# Binding a strand edge and its neighboring helix with a nanobody

The exposed edge of a β-strand poses a mixed chemical problem. Its backbone offers hydrogen bonds only at particular angles, its charged side chains must give up water to meet a partner, and the hydrophobic groups nearby favor a different kind of neighbor altogether. The site studied here, on a methyltransferase from Eubacteriales (possibly one domain of it), combined all of these features. Every structure and binding outcome described was computed, not measured.

Target sequence: MDKVLVEIQVPAINEVYDAFIPVDVQLGQVTELVGRLVEKLSDGNFRFSNTTVLCNAETGNIYDINIVVEELKIKNGSRFILI

Starting nanobody: QVQLVESGGGLVQAGGSLRLSCAVSGRTFSIIAMGWFRQAPGKEREFVAGIIFVLGRTYVADSAKGRFTISRDNAKNSVYLQMDSLKPEDTALYYCAAIENSLIFNARDEGSYDYWGQGTQVTVSS

Here is the predicted structure of the unmutated complex.
């Protein structure tokens, strides 16, 4: 399974994570996976919810959750904000 | 299966420089990131700098920003910490650490690191 290494900025808790995400899944699935992992790693200081989103850190754009990661030109080193 | 050995510590006057080295041996292909931490007497161990191997991306603690640089030499299988403009407050035992295969990690968090060296002492006199 192909994966890319991305940066996940979490401003609410002032933390930055690095994560390997699969390229062959929908971005909504990635958002849930990353959100729940950050919740666990932060001991609940970040809370995953139905309003949690991944944004492109450079443009601020919120991604369409139905698009497969591979289609979004996400690369190793891409930066996201988790809100 | 991974061993880390620090070297390069010592006594230096304030304003001076030191270069710490971390030699990595064993199953090194599984290492995805490395970092330096330090512990001063009576204090908790704190993050100093880290490097993510895939892109060479680095993180440096605010207390060391502009003074310390982390780098990697793939040919020698080593990671370095160049320390410039040293202050007495930098006096500590410095540890090299490594992260083995992980889907998500925080390079500034010591809990993310699987392997640790024994440390090398840095003492900065005024």
């Amino acid at each position: 399974m192909d994966k890319v290494l991305v940066e996940i900025q979490v401003p609410a808790i002032n933390e930055v994570y690095d994560a390997f995400i699969p390229v062959d899944v929908q971005l909504g699935q990635v958002t849930e996976l990353v959100g729940r992992l950050v919740e666990k790693l932060s001991d609940g200081n970040f809370r995953f919810s139905n309003t949690t989103v991944l944004c492109n850190a450079e443009t601020g754009n919120i991604y369409d959750i139905n698009i497969v990661v591979e289609e979004l030109k996400i690369k190793n080193g891409s930066r996201f904000i988790l809100i | 299966q991974v061993q880390l050995v620090e070297s390069g510590g010592g006594l230096v006057q304030a304003g001076g420089s030191l270069r710490l080295s971390c030699a990595v041996s064993g199953r090194t292909f599984s290492i995805i990131a490395m970092g330096w931490f330090r512990q001063a007497p009576g204090k908790e161990r704190e993050f100093v700098a880290g490097i993510i191997f895939v892109l060479g991306r680095t993180y440096v603690a605010d207390s060391a920003k502009g003074r310390f640089t982390i780098s990697r030499d793939n040919a020698k299988n080593s990671v370095y910490l160049q320390m410039d403009s040293l202050k007495p407050e930098d006096t500590a035992l410095y540890y090299c650490a490594a992260i083995e295969n992980s889907l998500i990690f925080n390079a500034r968090d010591e809990g993310s690191y699987d392997y640790w060296g024994q440390g090398t002492q840095v003492t900065v006199s005024s």

Residues are numbered sequentially along each chain, not by an antibody scheme.

In the starting model, the binder's CDR3 loop lay along a target strand, with L103 and F105 forming backbone hydrogen bonds to target F20 and D18. Between them, binder I104 reached toward a helix, while binder N106 and R108 engaged target E15. In CDR2, R57 and Y59 met the target's acidic E7 and D18, and binder V54 and L55 covered a patch formed by target L5, N76 and G77. Each step applied swaps to the running best, initially this design, and was compared with it.

## The acidic strands and the loops facing them

Step 1, Y59S/I104Q, came out far behind in the prediction. Binder Y59 had hydrogen-bonded to target E7 and D18, and I104 had nestled among target Y17, A19, L37 and L41. The variant could not be placed reliably. Serine probably lacked the reach and glutamine the hydrophobicity, but their effects could not be separated here.

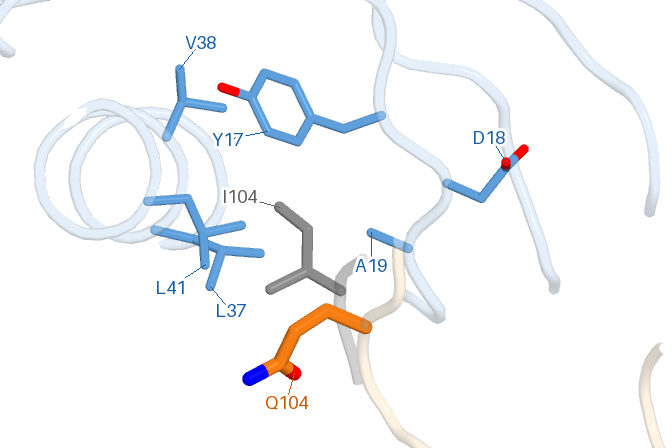
I104Q is shown with the old side chain in gray, the new one in orange, and target residues including Y17, A19, L37 and L41 in blue. Only one of the repeated predictions is pictured each time, with dashes for its possible hydrogen bonds; the discussion ignores those that don't recur across predictions.

With R57K/N106P, step 2 was predicted to bind much more weakly. Binder R57 had formed salt bridges with target E7 and D18, while N106 had hydrogen-bonded to target E15 and rested against Y17. No trustworthy complex emerged. Proline lacks asparagine's side-chain amide and may also have distorted CDR3, though neither swap was tested alone.

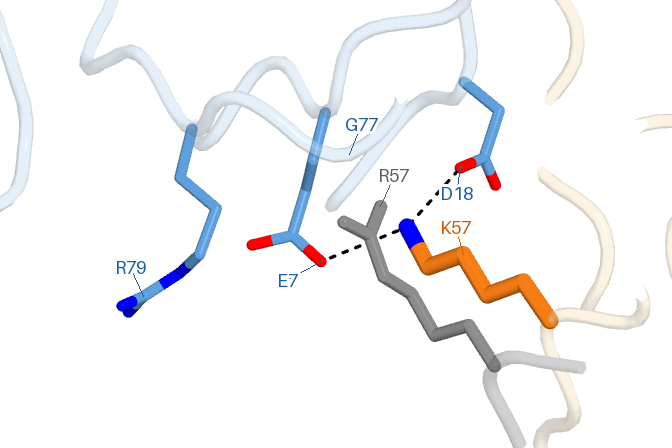
R57K is shown beside target E7, D18, G77 and R79.

The I31V/S102A pair in step 3 left predicted binding about the same and was not kept. Binder position 31, in CDR1, made no consistent contact as either residue, and position 102 only grazed target F20 before and after. These modest changes at the margin apparently had little to disturb.

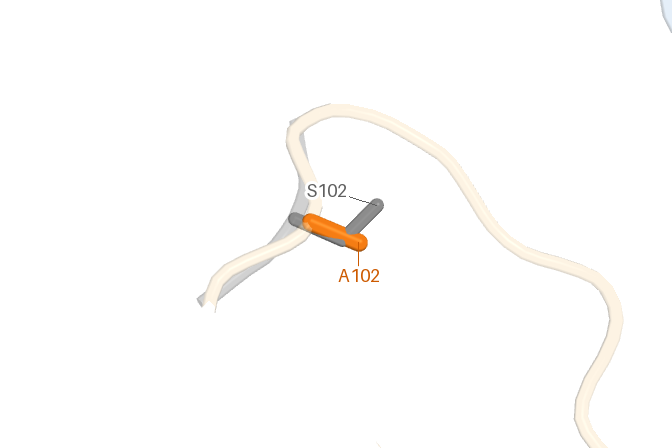
S102A is shown with no target residue near enough to draw.

Step 4 introduced I52T/S102Y, which was expected to reduce affinity sharply. Binder I52 had only brushed target L5 and D18, and S102 was similarly peripheral, yet the variant found no dependable binding arrangement. Such light contacts did not explain the loss. A polar threonine or a bulky tyrosine might have altered how the loops sat.

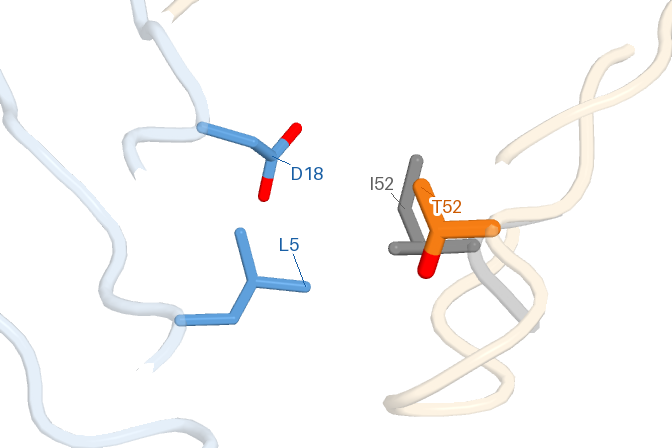
I52T is shown near target L5 and D18.

## CDR2 and the surface around target L5 and E7

V54L, in step 5, came out ahead in the prediction and became the running best. Valine had touched target L5 and N76, whereas leucine rested on L5 alone. The gain therefore did not come from reaching more residues. Leucine is longer and branches farther from the backbone, which may have allowed a better hydrophobic fit against L5.

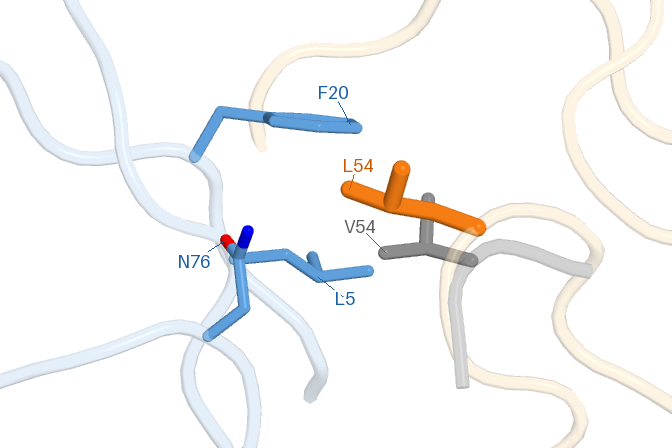
V54L is shown with target L5, F20 and N76.

Step 6 combined I32P/L55M/R57K/I104P and fell far behind the new running best in the prediction. Binder I32 had skimmed target F20, L55 had covered target L5, N76 and G77, and R57 and I104 had held their original contacts. The new complex was too uncertain to interpret. Prolines restrict the backbone, making them plausible but unproven causes.

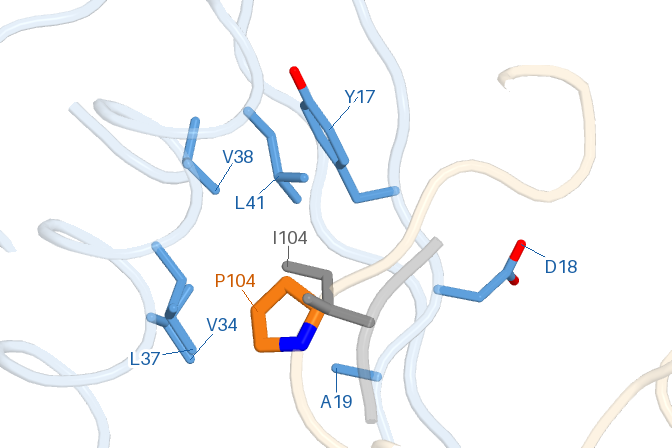
I104P is shown among target Y17, A19, V34, L37, V38 and L41.

In step 7, R57H was predicted to bind more weakly. Arginine had paired with target E7 and D18 and hydrogen-bonded to the backbone of target G77. Histidine retained only a glancing contact with E7. Being shorter and mostly uncharged at neutral pH, it was probably a poor partner for these carboxylates.

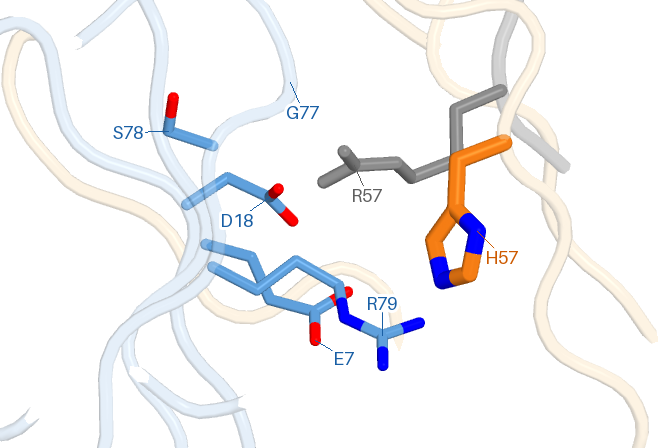
R57H is shown near target E7, D18, G77 and R79.

## The strand from target E15 to F20 and its surroundings

A large drop in affinity was expected from L54I/Y59F/F105L/N106Y in step 8. The swaps altered the binder's packing against target L5 and D18, removed the Y59 hydroxyl that bonded to target E7 and D18, and replaced the N106 amide that bonded to target E15. With no reliable placement of the variant, blame could not be assigned.

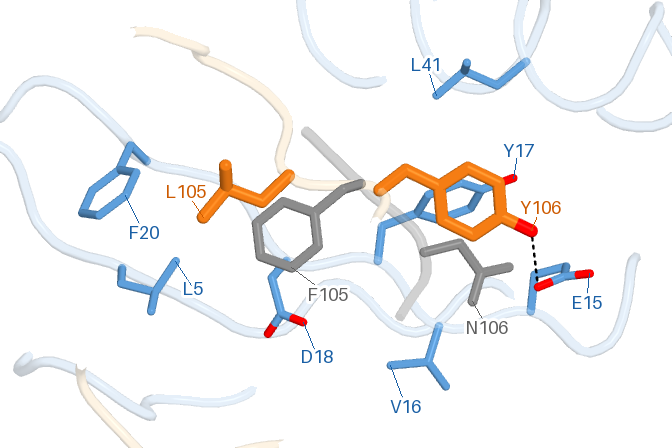
F105L and N106Y are shown with target L5, E15, Y17, D18 and F20.

Step 9 tested F105L alone, and it came out far behind in the prediction. Leucine preserved both the backbone hydrogen bonding and the packing with target D18. Elsewhere, binder I32 gained contact with target F20, but R57 lost its hydrogen bond to target G77 and Y59 lost its bond to target E7. The phenyl ring may thus have helped position CDR2, an effect that the residue's own contacts would not reveal.

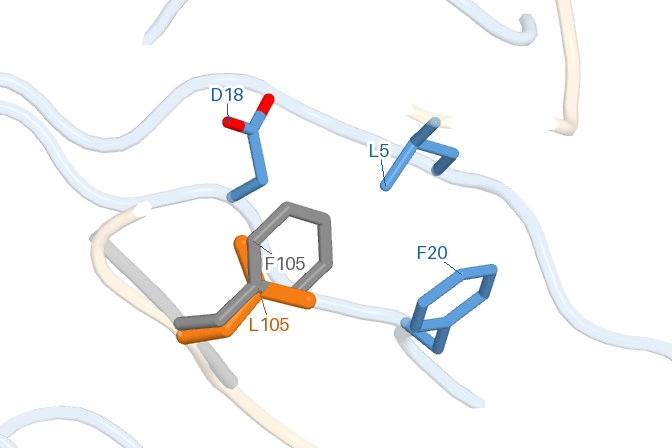
F105L is shown beside target L5, D18 and F20.

The step 10 variant, I52L/L54I/L55R/F105L, was predicted to bind far more weakly. The original residues had lain against target L5, D18, N76 and G77, but their replacements could not be located with confidence. Since F105L had been costly alone, this result said little about the other swaps, including the new charge at binder position 55.

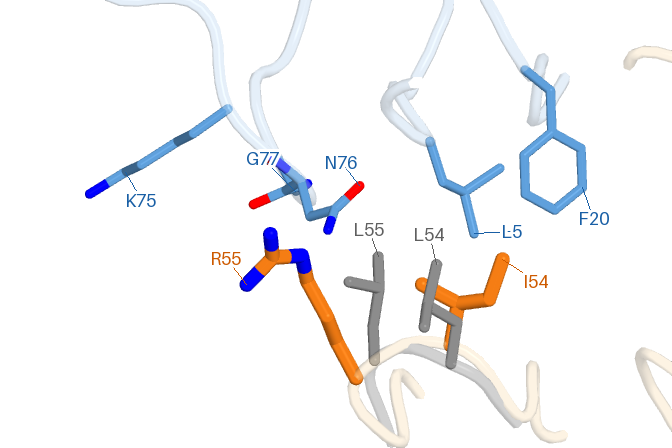
L55R and L54I are laid onto the earlier design's pose, near target L5, K75, N76 and G77.

For N106K/R108S in step 11, the expected reduction in affinity was large. Binder K106 replaced asparagine's hydrogen bond to target E15 with a salt bridge and stayed against Y17, while S108 lost arginine's salt bridge to E15 and made no lasting contact. Added packing of binder L54 on target N76 and F105 on target L5 did not compensate. Apparently, a positive charge near E15 could not by itself replace the original arrangement.

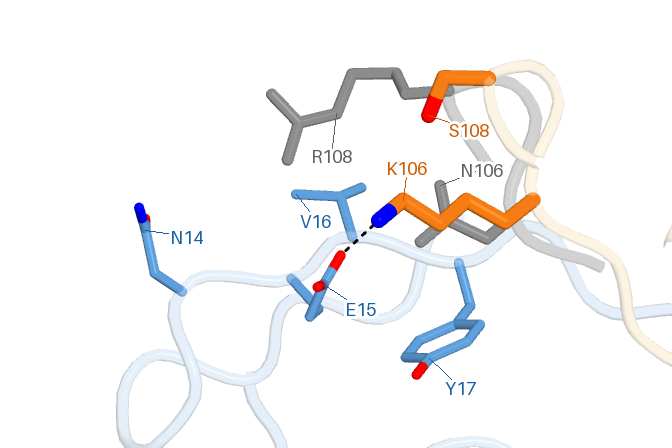
N106K and R108S are shown along target N14, E15, V16 and Y17.

## The pocket between strand and helix, and its rim

Step 12 isolated I104Q, which finished far behind in the prediction. Glutamine still touched target A19, L37 and L41 but no longer Y17, and binder R57 lost its salt bridge to target D18. Burying an amide among hydrophobic side chains costs hydrogen bonds to water without replacing them, a likely reason for the poor result.

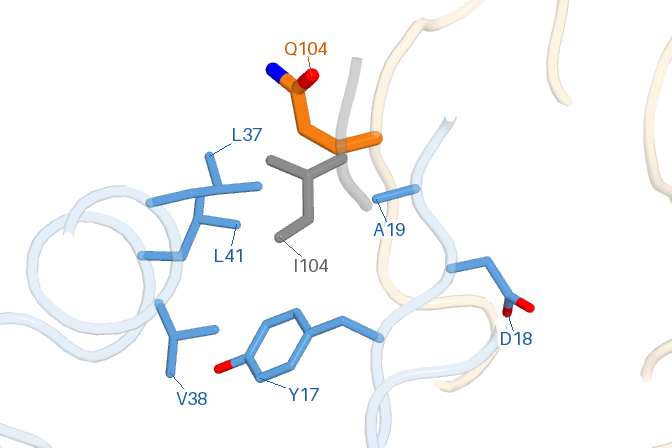
I104Q is shown among target Y17, A19, L37, V38 and L41.

In step 13, R57K/I104M was predicted to bind more tightly, and both swaps entered the running best. Methionine kept isoleucine's partners and also reached V34 and V38 on the target helix. Lysine preserved the salt bridges to target E7 and D18, though not the bond to G77. Binder Y59 also lost its bond to target E7, and R108 its salt bridge to target E15. Fuller occupation of the pocket by a flexible, nonpolar chain plausibly outweighed these losses, but neither swap was isolated.

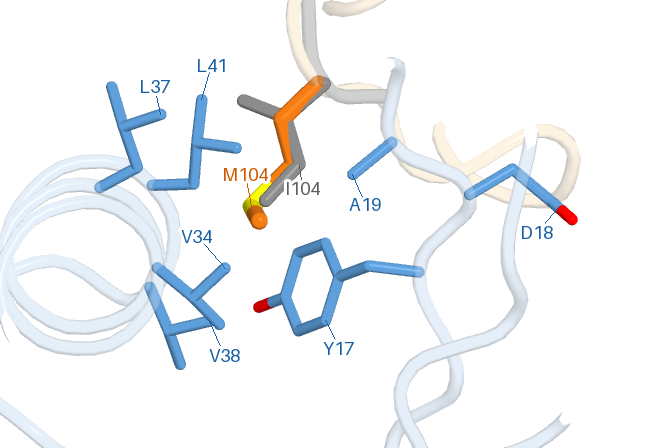
I104M is shown with target Y17, A19, V34, L37, V38 and L41.

L103E made no appreciable difference to predicted affinity in step 14 and was not retained. Leucine had lain against target F20, L33 and L37. Glutamate exchanged that packing for a salt bridge to target K3 while keeping the backbone pairing with F20, and binder R108 regained target E15. The hydrophobic loss and electrostatic gains seemed roughly to cancel.

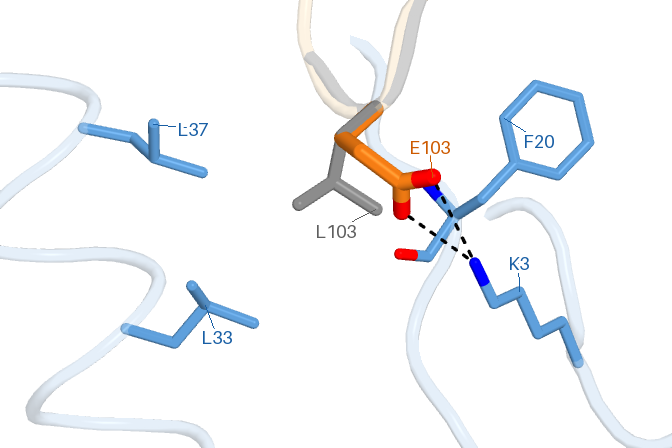
L103E is shown near target K3, F20, L33 and L37.

Step 15, I52V/L55V/L103E/G111K, was expected to enhance affinity and became the running best. Binder E103 again paired with target K3, and R108 with target E15. Binder V55 covered target L5 and N76 in place of N76 and G77, while L54 regained N76. Binder V52 remained in light contact, and K111 just reached target D43. Because L103E alone had been neutral, the gain presumably needed at least one other swap, perhaps through a snugger CDR2.

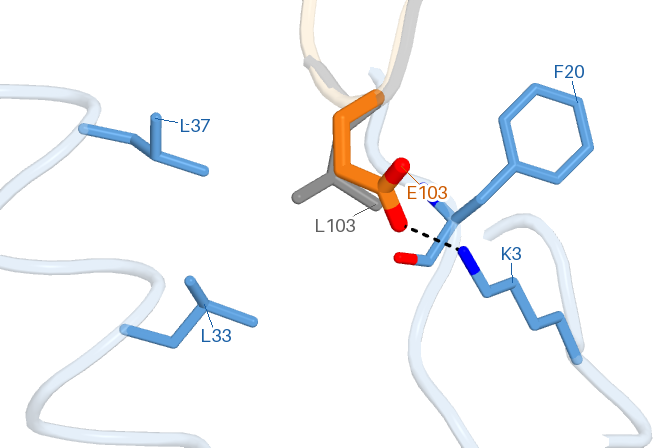
L103E is shown in this variant with target K3, F20, L33 and L37.

## Around target D18

Step 16 brought L54I/K57L/Y59R/F105Y and was predicted to bind much more weakly. Binder I54 lost hold of target L5 and N76, although V52 and L57 now leaned on L5. The salt bridges to target E7 and D18 passed from binder position 57 to R59, and Y105 added a hydrogen bond to D18. These plausible-looking contacts did not make up for the changes, possibly because the geometry was poorer, but no single swap could be blamed.

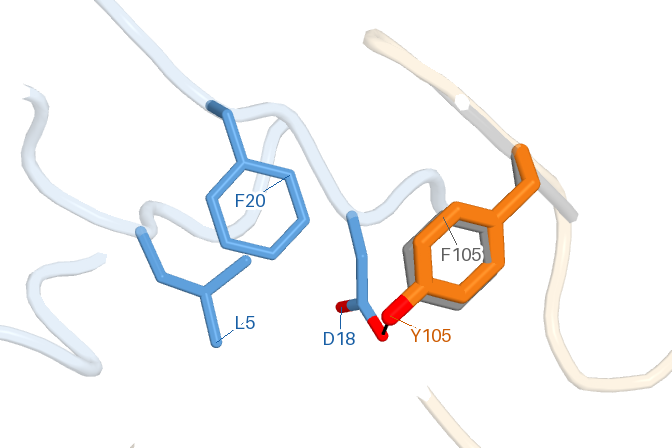
F105Y is shown beside target L5, D18 and F20.

The prediction put F105P, step 17, far behind the running best. Phenylalanine had paired its backbone with target D18 and packed against it, whereas the proline variant gave no credible complex. Proline has neither a backbone NH to donate nor an aromatic ring, so it probably disrupted both strand pairing and packing.

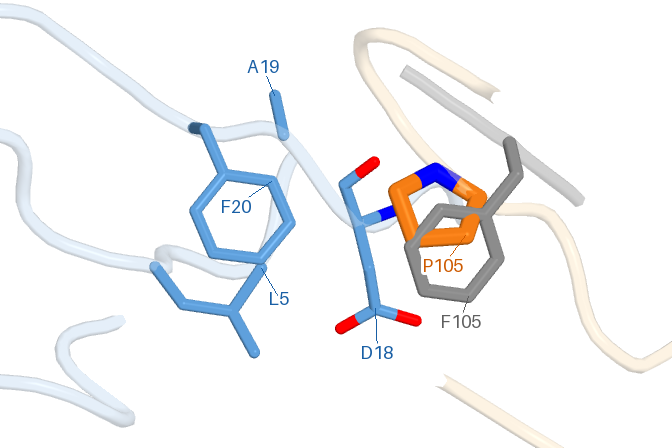
F105P is laid onto the earlier design's pose, with target L5, D18, A19 and F20.

F105I was expected to reduce affinity in step 18. Like leucine earlier, isoleucine maintained the backbone bonding and packing with target D18, so the contacts did not explain the decline. Together, those results suggested that a branched aliphatic chain could not fill this space as the flat ring did.

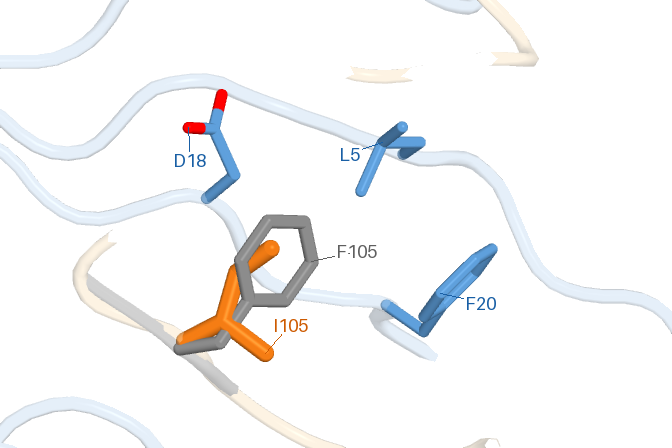
F105I is shown near target L5, D18 and F20.

Step 19 paired E103Y/F105Q and came out far behind in the prediction. Backbone bonds to target F20 and D18 survived, as did packing on D18, but binder Y103 could not form glutamate's salt bridge to target K3. Losing that charge, replacing the phenyl ring with a polar amide, or both could have been responsible.

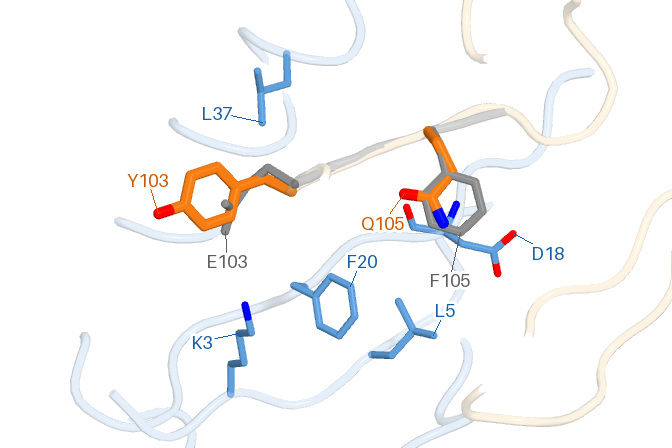
E103Y and F105Q are shown with target K3, L5, D18, F20 and L37.

## The whole interface

The overall best was the step 15 design, carrying I52V/V54L/L55V/R57K/L103E/I104M/G111K. It was predicted to bind far more tightly than the starting nanobody.

Final sequence: QVQLVESGGGLVQAGGSLRLSCAVSGRTFSIIAMGWFRQAPGKEREFVAGIVFLVGKTYVADSAKGRFTISRDNAKNSVYLQMDSLKPEDTALYYCAAIENSEMFNARDEKSYDYWGQGTQVTVSS

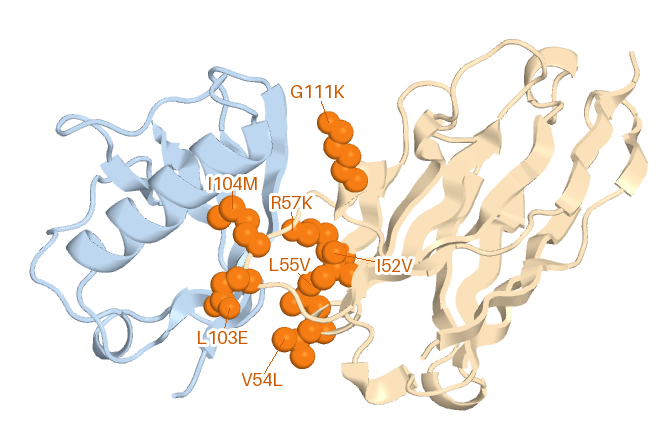
The final complex is shown with the target in pale blue, the binder in pale orange, and side chains that differ from the start as orange spheres.

The predictions favored a binder whose CDR3 paired with the backbone of target F20 and D18 through positions 103 and 105. Binder position 103 accepted leucine or glutamate, but 105 did best as phenylalanine. Between them, position 104 called for a hydrophobic side chain, with methionine reaching more of the target helix than isoleucine.

Around that core, the models favored lysine or arginine at binder position 57 for target E7 and D18, and the best design kept Y59 beside it, with N106 and R108 facing target E15. Leucine at binder position 54 and an aliphatic neighbor at 55 suited the patch around target L5. The predictions argued against glutamine at 104, histidine at 57, and proline or branched aliphatic residues at 105. Variants that moved a salt bridge to another binder position also fared badly in the models, even though the target's acidic residues still had partners.